The target is the YgiT-type zinc finger protein of a Candidatus Woesearchaeota archaeon.

Target sequence: MIKCYECGKGNLLKKQAEYRQYDILIGKFPAEVCSKCGEVFFSSESVDKIEEKLKKKNLWGLGSQTTIGTSGNSLDIKLGKKLVEFFDLQKGQRVIIEPKSSNRFEVEIVK

Starting nanobody, numbered sequentially along the chain: QVQLVESGGGLVQAGDSLRVSCAGSGFTFFRYAMGWFRQAPGKEREFVASINTDGRTNYADSVRGRFTISRDNAESMMYLQMNSLKPEDTAVYYCAASIDLGRSRLYPISMKYWGQGTQVTVSS

Modelled complex:
């Protein structure tokens, strides 16, 4: 009997489990679910299927690497087309910028 | 073809430091969660440290405070700085990669790619 890889106490039950990314249901995939803590573990085979589904849904590669640019005397960051389309961003939309660590900040889009 | 190649292993004395490296190729490195695992003779492979795509790290309790994982996405490299080494750290160290499922810890069952390993031996 295999004990949970996380809590060490529950049994792993074979089930189909939902995978979500960006609050979007990607699908259900074979997984092991802990009977006690509820943790979900996907095998490498399920991870491969998740990756394939993300690509089919155009949810792969929304993140990107870019550089700080300039606009006049200010610094800027250009938003990629995939990100603009995903969030349906419009010129003039309000955002809130919050630092989260010494090298991270978040941008919240305000409706 | 995906490859993960570890280097930097060796024989050191207890209390020494050692840095092991993992070079990745054949995949989009920055999109993958990366981790170090280790396996001592006669034991199962165990988690050591992980670093997610956003740079967040996690460590096994046995190495927390002594080991530091880092990544250089521009060079497709991952590193493990191992300080205050102990004989019980003796093992083959493996790098591994999978898509980032947003978890704080990596599990061998979910790893997509594995390196061949590099030996670290700590004598007393």
């Amino acid at each position: 009997m295999i004990k949970c890889y996380e809590c060490g106490k529950g049994n792993l039950l074979k089930k189909q489990a939902e995978y979500r990314q960006y609050d979007i249901l990607i699908g259900k995939f074979p997984a092991e679910v802990c009977s006690k803590c509820g943790e979900v573990f996907f095998s490498s085979e399920s991870v491969d299927k998740i990756e394939e589904k993300l690509k089919k849904k155009n949810l792969w590669g929304l993140g990107s690497q870019t550089t700080i640019g300039t606009s006049g005397n200010s610094l800027d960051i250009k938003l990629g087309k995939k990100l603009v389309e995903f969030f349906d961003l419009q010129k003039g939309q309000r955002v809130i910028i919050e630092p989260k660590s010494s090298n991270r900040f978040e941008v919240e889009i305000v409706k | 073809q995906v490859q993960l190649v570890e280097s930097g292993g060796g024989l050191v004395q207890a209390g020494d430091s050692l840095r092991v490296s993992c070079a990745g190729s054949g995949f989009t490195f920055f999109r993958y969660a990366m981790g170090w695992f280790r396996q001592a003779p006669g034991k199962e492979r165990e988690f050591v440290a992980s670093i997610n795509t956003d740079g967040r790290t996690n460590y096994a309790d046995s190495v927390r405070g002594r080991f530091t994982i880092s990544r250089d996405n521009a060079e497709s490299m991952m590193y493990l700085q191992m300080n205050s080494l102990k004989p019980e750290d003796t093992a083959v160290y493996y790098c591994a990669a999978s898509i980032d499922l947003g978890r704080s810890r990596l599990y061998p069952i979910s790893m997509k790619y594995w390196g061949q390993g590099t030996q670290v031996t700590v004598s007393s």

All structures and effects on binding described here are computed predictions, not measurements.

With Tyr32→His/Arg56→Ile/Ser110→His in the nanobody, predicted affinity decreases sharply. Tyr32 in CDR1 and Arg56 in CDR2 only graze the target, whereas Ser110 in CDR3 hydrogen-bonds to the backbone of target Phe42. A bulky imidazole may be unable to replace that small hydroxyl, but the variant has no reliable modelled pose, and the three mutations cannot be judged separately.

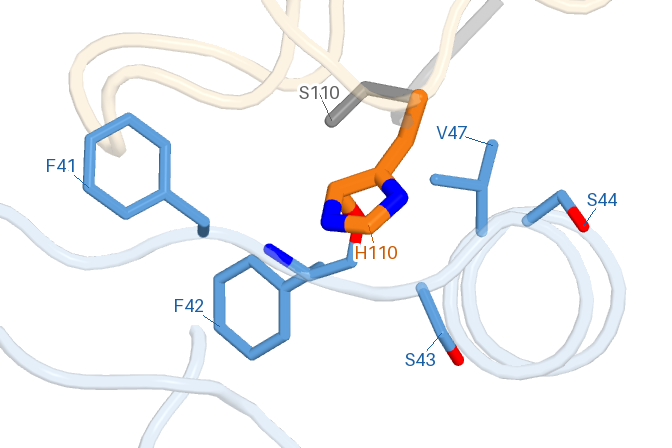
Ser110→His beside target Phe42, Ser43 and Ser44, with the old side chain gray, the new one orange and the target's residues blue. Throughout, dashed lines are the polar contacts of just the one model drawn; the description keeps to bonds found in a majority of the models.

Leu101→Thr/Met111→Phe, both in CDR3, lowers computed binding relative to the starting design. Leu101 rests against target Tyr19, while Met111 scarcely reaches target Ser44. The shorter, more polar threonine would probably cover the aromatic ring less well, although the new complex is too uncertain to show this.

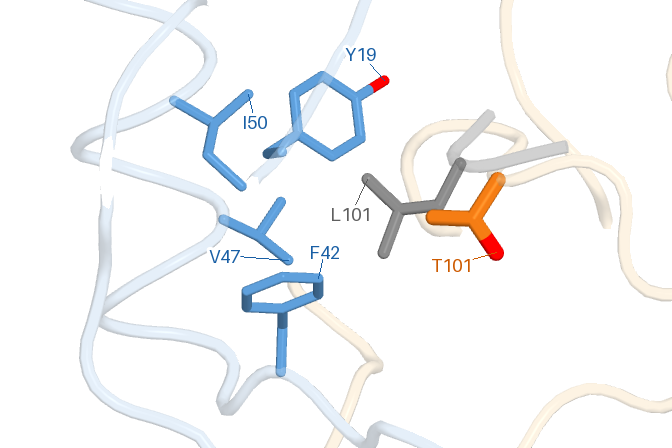
Leu101→Thr with target Tyr19, Phe42, Val47 and Ile50.

Predicted affinity is lower for Ile99→Pro/Asp100→Asn. Asp100 has only a marginal contact with target Tyr19, but Ile99 lies against a largely hydrophobic patch formed by target Val47, Ile50, Glu51 and Trp60. Proline would shorten that reach and constrain the CDR3 backbone, a plausible cost that cannot be checked because no dependable pose emerges.

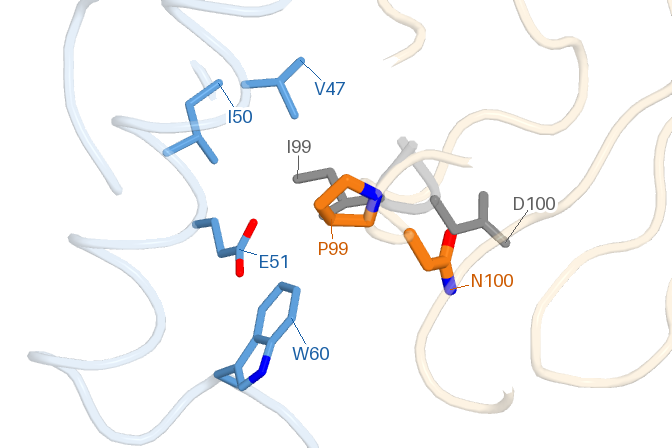
Ile99→Pro/Asp100→Asn near target Val47, Ile50, Glu51 and Trp60.

On its own, Ser98→Asn makes computed binding go down. This CDR3 serine merely brushes target Val47, and the variant cannot be placed on the target with confidence, so the contacts offer no explanation.

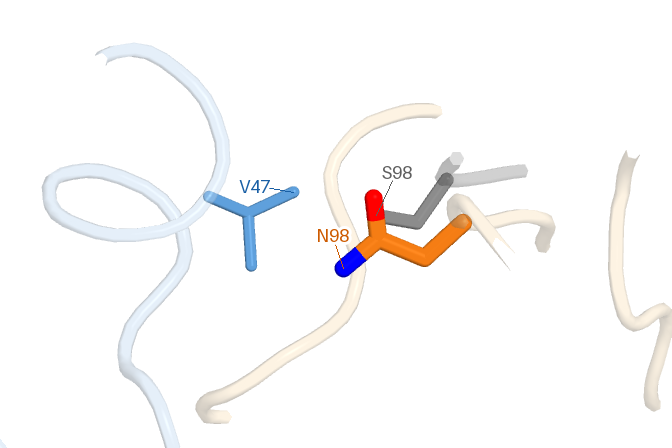
Ser98→Asn next to target Val47.

Ile99→Leu decreases predicted affinity. Leucine keeps the contact with target Trp60 but gives up Val47, Ile50 and Glu51, and a new contact between binder Leu101 and target Phe42 does not make up the difference. Since the two side chains are isomers, the patch appears to select for isoleucine's β-branched shape as well as its hydrophobicity.

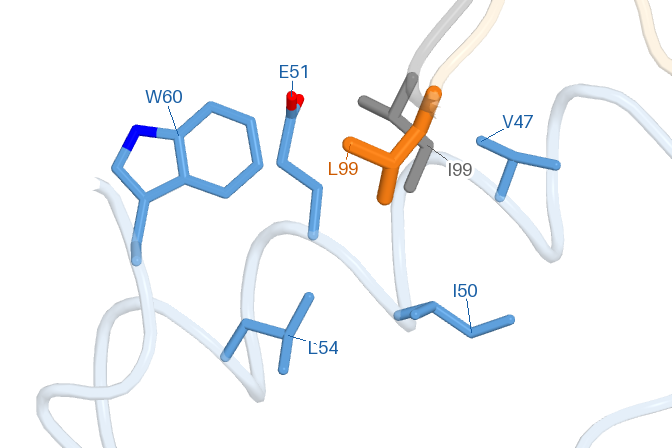
Ile99→Leu among target Val47, Ile50, Glu51, Leu54 and Trp60.

Computed binding goes up with Arg31→Ser in CDR1, and this variant becomes the best design so far. The arginine lay against target Gly61, whereas the serine makes no lasting contact. Meanwhile, Asn73 in the nanobody framework gains a backbone hydrogen bond to target Gln65. Removing a long, flexible side chain may let this edge of the binder settle better against the target loop.

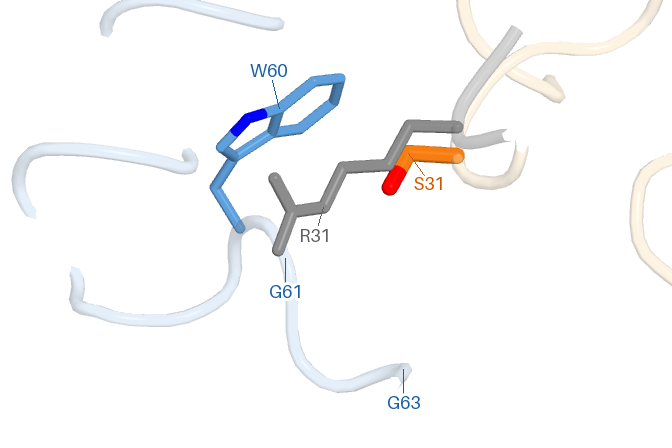
Arg31→Ser near target Trp60, Gly61 and Gly63.

Adding Tyr32→Phe/Ser104→Pro to that design lowers predicted affinity. Binder Tyr32 now hydrogen-bonds to target Glu51 and leans on Trp60, and the phenylalanine, which lacks the hydroxyl, holds neither contact. In CDR3, position 104 merely trades a faint contact with target Glu6 for one with Glu39. The losses at position 32 are the likelier cost in this setting.

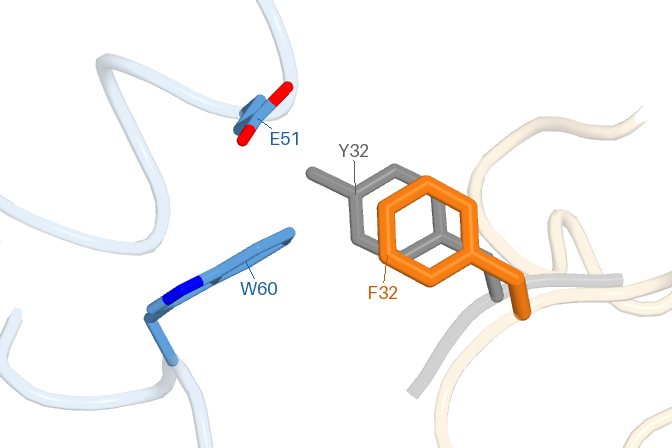
Tyr32→Phe with target Glu51 and Trp60.

For Ser98→Asn/Arg103→Gly, computed binding falls below that of the best design so far. Asn98 grazes target Val47 just as serine did. Glycine removes the salt bridge from CDR3 Arg103 to target Glu39, along with its packing and hydrogen bond to Val40. The bonds from binder Tyr32 to target Glu51 and from binder Asn73 to target Gln65 also vanish, so the decline may reflect a wider shift of the interface.

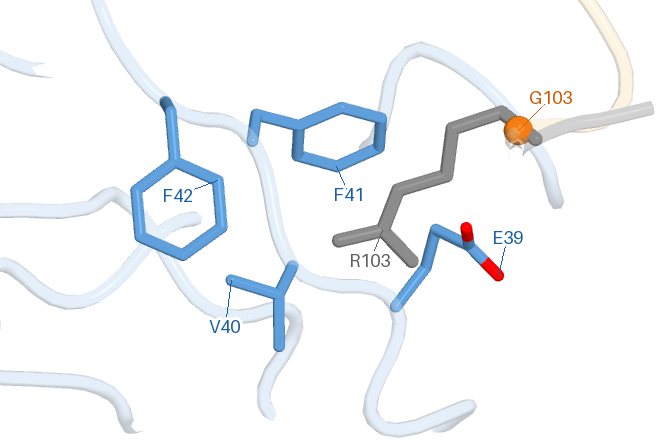
Arg103→Gly beside target Glu39, Val40, Phe41 and Phe42.

Ile109→Arg/Ser110→Thr decreases predicted affinity. In CDR3, Arg109 preserves the backbone hydrogen bond with target Ser44 and the packing on Tyr5. It loses Ser43 but adds a hydrogen bond to Tyr5 and a salt bridge with Glu32. Thr110, however, only rests against target Phe42 where serine bonded to its backbone, and binder Tyr107 stops packing against target Glu6. New polar contacts, which must compete with water, apparently fail to repay these losses.

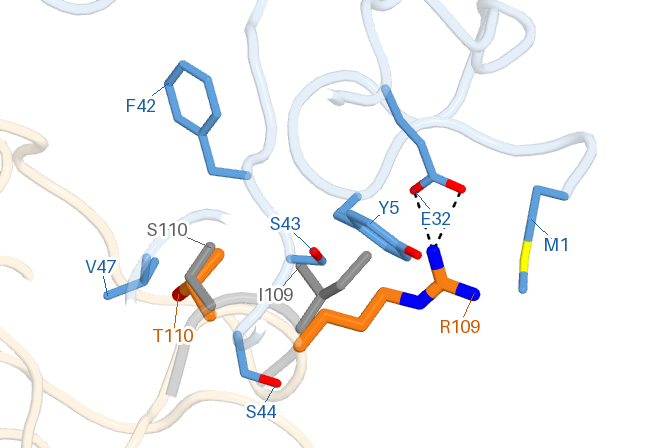
Ile109→Arg/Ser110→Thr with target Tyr5, Glu32, Phe42, Ser43 and Ser44.

Predicted affinity is lower with Tyr32→Phe/Ser98→Asn. Phe32 stays against target Trp60 but cannot hydrogen-bond to Glu51, while Asn98 moves into closer contact with Val47. Binder Lys112 gains packing on target Val47 and Asp48, and binder Tyr113 bonds to Glu51. The lost Tyr32 bond may matter, but with so many gains the contacts do not clearly account for the result.

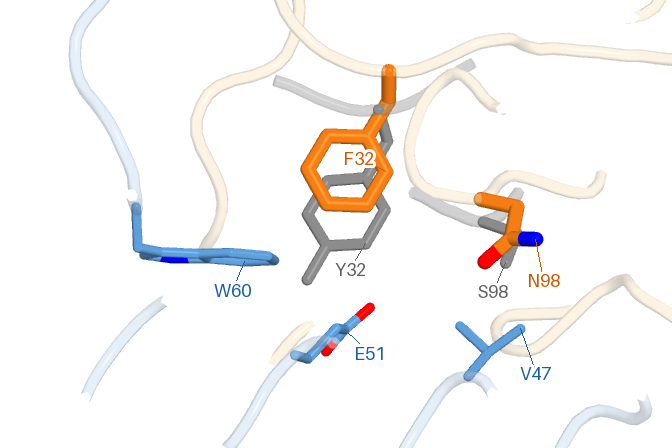
Tyr32→Phe/Ser98→Asn near target Val47, Glu51 and Trp60.

Ser98→Asn/Ser104→Pro/Pro108→Leu increases predicted affinity, and all three CDR3 mutations are carried forward. Pro104 sits against target Glu39, Asn98 lightly touches Val47 and Glu51, and position 108 has no stable contact before or after. Binder Lys112 gains packing on target Asp48, although Tyr32 loses its bond to target Glu51 and Ile109 leaves target Ser43. Removing one proline and introducing another may reshape the loop favorably, but no single mutation can be credited.

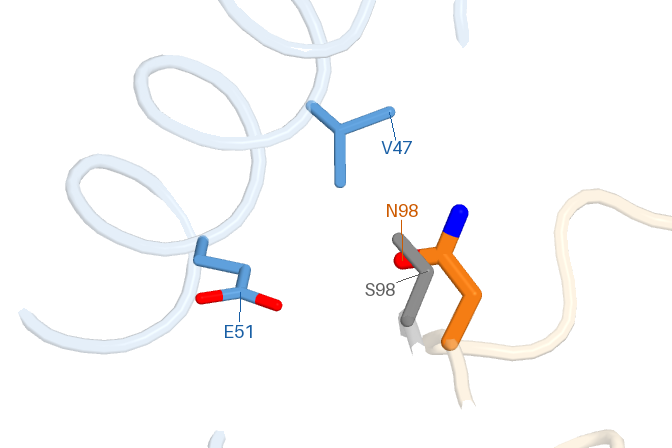
Ser98→Asn with target Val47 and Glu51.

Against this new best design, Asn98→Ala/Leu101→Arg/Arg103→Thr makes computed binding drop steeply. The mutations replace the leucine on target Tyr19 with a charged residue, remove the arginine paired with Glu39 and trim a side chain that hardly meets the target. Bringing charge to a hydrophobic contact is a possible cause, though no trustworthy pose is available to test the idea.

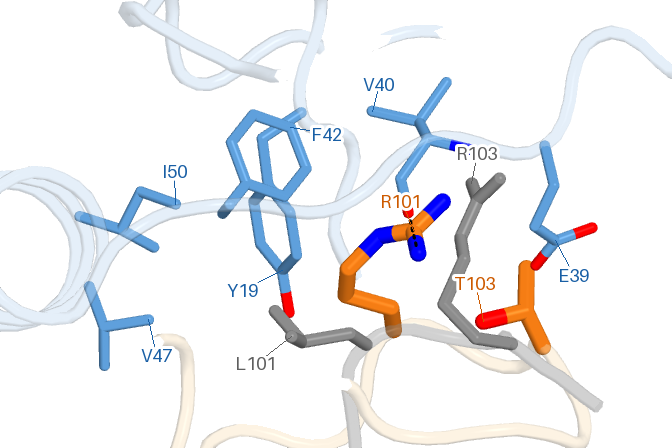
Leu101→Arg/Arg103→Thr near target Tyr19, Glu39, Val40 and Phe42.

Thr28→Tyr in CDR1 lowers predicted affinity. Threonine only skims target Gly61 and Gly63, whereas tyrosine lies against both and hydrogen-bonds to the backbone of Gly63 and Ser64. Binder Leu101 also gains target Ile50, but binder Phe30 loses its hold on target Gly63 and Ser64. The new ring seems to compete with Phe30 for the same loop, displacing more useful contacts.

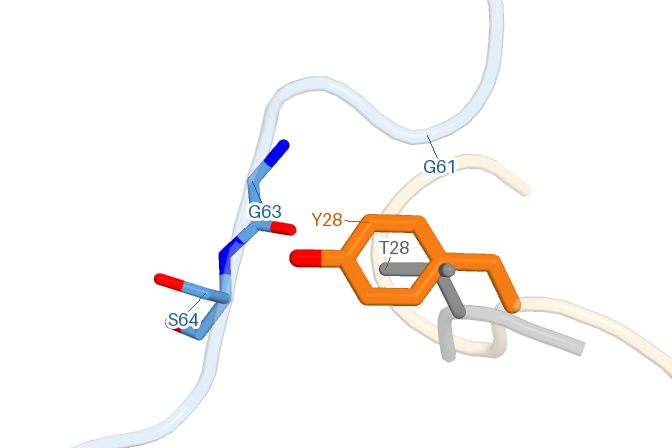
Thr28→Tyr beside target Gly61, Gly63 and Ser64.

Predicted affinity is far lower for Arg103→Val/Tyr113→Thr. Arg103 pairs with target Glu39, and Tyr113, at the end of CDR3, hydrogen-bonds to target Glu51. Valine has no charge and threonine has much less reach than tyrosine, so both acids may lose their partners. The modelled complex is too doubtful to apportion the effect.

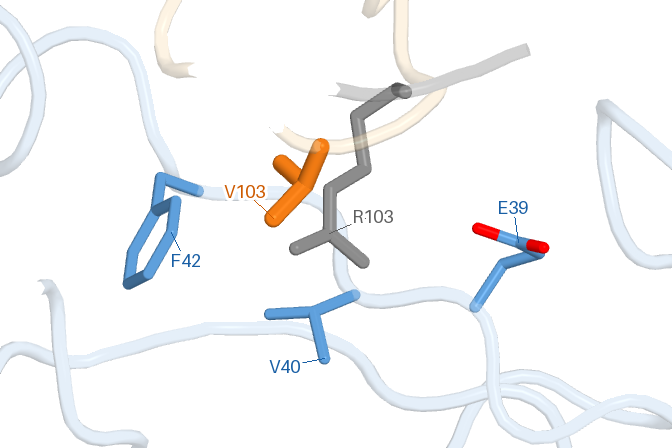
Arg103→Val with target Glu39, Val40 and Phe42.

With Tyr32→Phe/Arg103→Gly, computed binding goes up, making this the best design so far. Phe32 retains the contact with target Trp60. Gly103 gives up the Glu39 salt bridge and the Val40 contact, but binder Thr28, Leu101 and Pro104 gain packing on target Gly63, Val47 and Glu6, respectively. Both mutations appeared earlier in variants with lower predicted affinity, so context seems to matter. Here the Tyr32 hydroxyl had already lost its bond to Glu51, and a flexible glycine next to Pro104 may help the loop fit.

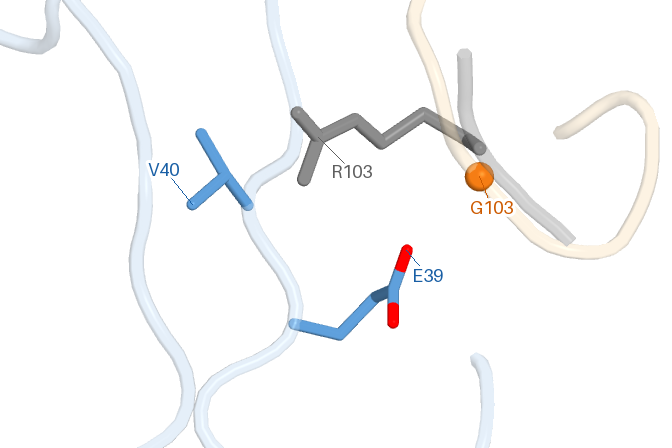
Arg103→Gly beside target Glu39 and Val40.

Ser110→Asn/Tyr113→Phe causes a large decrease in predicted affinity. Asn110 loses the hydrogen bond to the backbone of target Phe42, keeping only glancing contacts, and Phe113 can no longer bond to Glu51. The backbone hydrogen bond from binder Asp100 to target Tyr19 disappears too, as does the packing of binder Thr28 on target Gly63 and of binder Lys112 on target Glu51. The two hydroxyls probably help hold the whole interface in register.

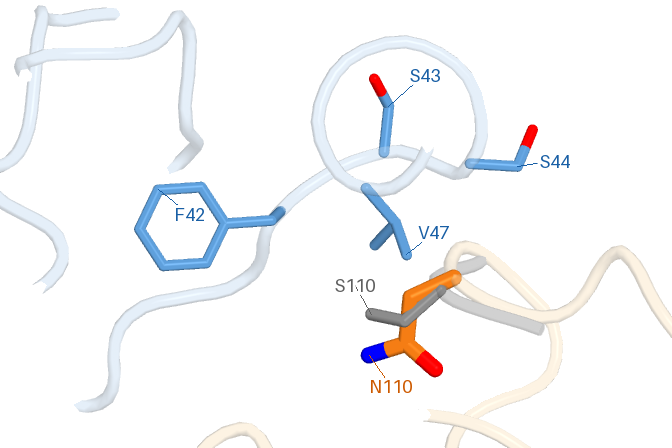
Ser110→Asn among target Phe42, Ser43, Ser44 and Val47.

Computed binding goes down with Ile109→Thr/Tyr113→His. Thr109 keeps both the contact with target Tyr5 and the backbone bond with Ser44. His113 still hydrogen-bonds to target Glu51 but no longer packs against it, and binder Lys112 loses its packing and salt bridge with that glutamate. A looser grip on Glu51 is a likely cost, although threonine's smaller nonpolar surface may contribute.

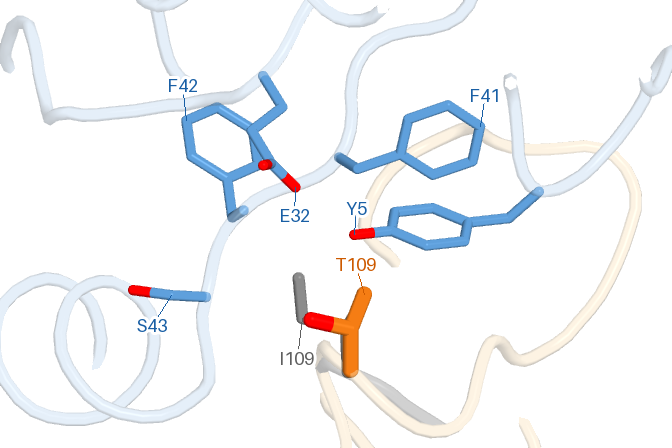
Ile109→Thr near target Tyr5, Phe41, Phe42 and Ser43.

The best design overall carries Arg31→Ser/Tyr32→Phe/Ser98→Asn/Arg103→Gly/Ser104→Pro/Pro108→Leu. Its predicted affinity is much higher than that of the starting nanobody, and its interface is modelled with confidence.

Final sequence: QVQLVESGGGLVQAGDSLRVSCAGSGFTFFSFAMGWFRQAPGKEREFVASINTDGRTNYADSVRGRFTISRDNAESMMYLQMNSLKPEDTAVYYCAANIDLGGPRLYLISMKYWGQGTQVTVSS

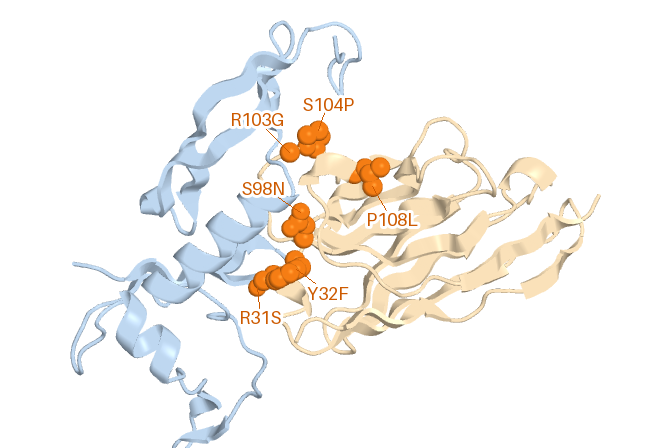
The whole final complex, with the target pale blue, the binder pale orange and the side chains that differ from the start as orange spheres.

For this target, the predictions favor an interface carried mainly by CDR3. The binder needs β-branched Ile99 on the patch around target Val47, Ile50 and Trp60, and hydrophobic Leu101 against target Tyr19 and Val47. Binder Tyr107 and Ile109 cover target Tyr5, while Arg105 and Tyr107 supply polar partners for target Glu6. The small hydroxyl of binder Ser110 suits the backbone of target Phe42, and the acidic helix face at Asp48 and Glu51 is met by the charge of binder Lys112 and the ring and hydroxyl of Tyr113. In CDR1, aromatic residues at 30 and 32 lie against the target's Trp60 to Gln65 loop, with small residues preferred at 28 and 31.

The predictions argue against reshaping Ile99 or crowding Phe30 with a large neighbor. Every variant that replaced Leu101, Ile109, Ser110 or Tyr113 also has lower predicted affinity, though always alongside other mutations. A salt bridge to target Glu39 appears dispensable once CDR3 carries Gly103, Pro104 and Leu108, and extra polar contacts are not favored when they come at the expense of an established fit.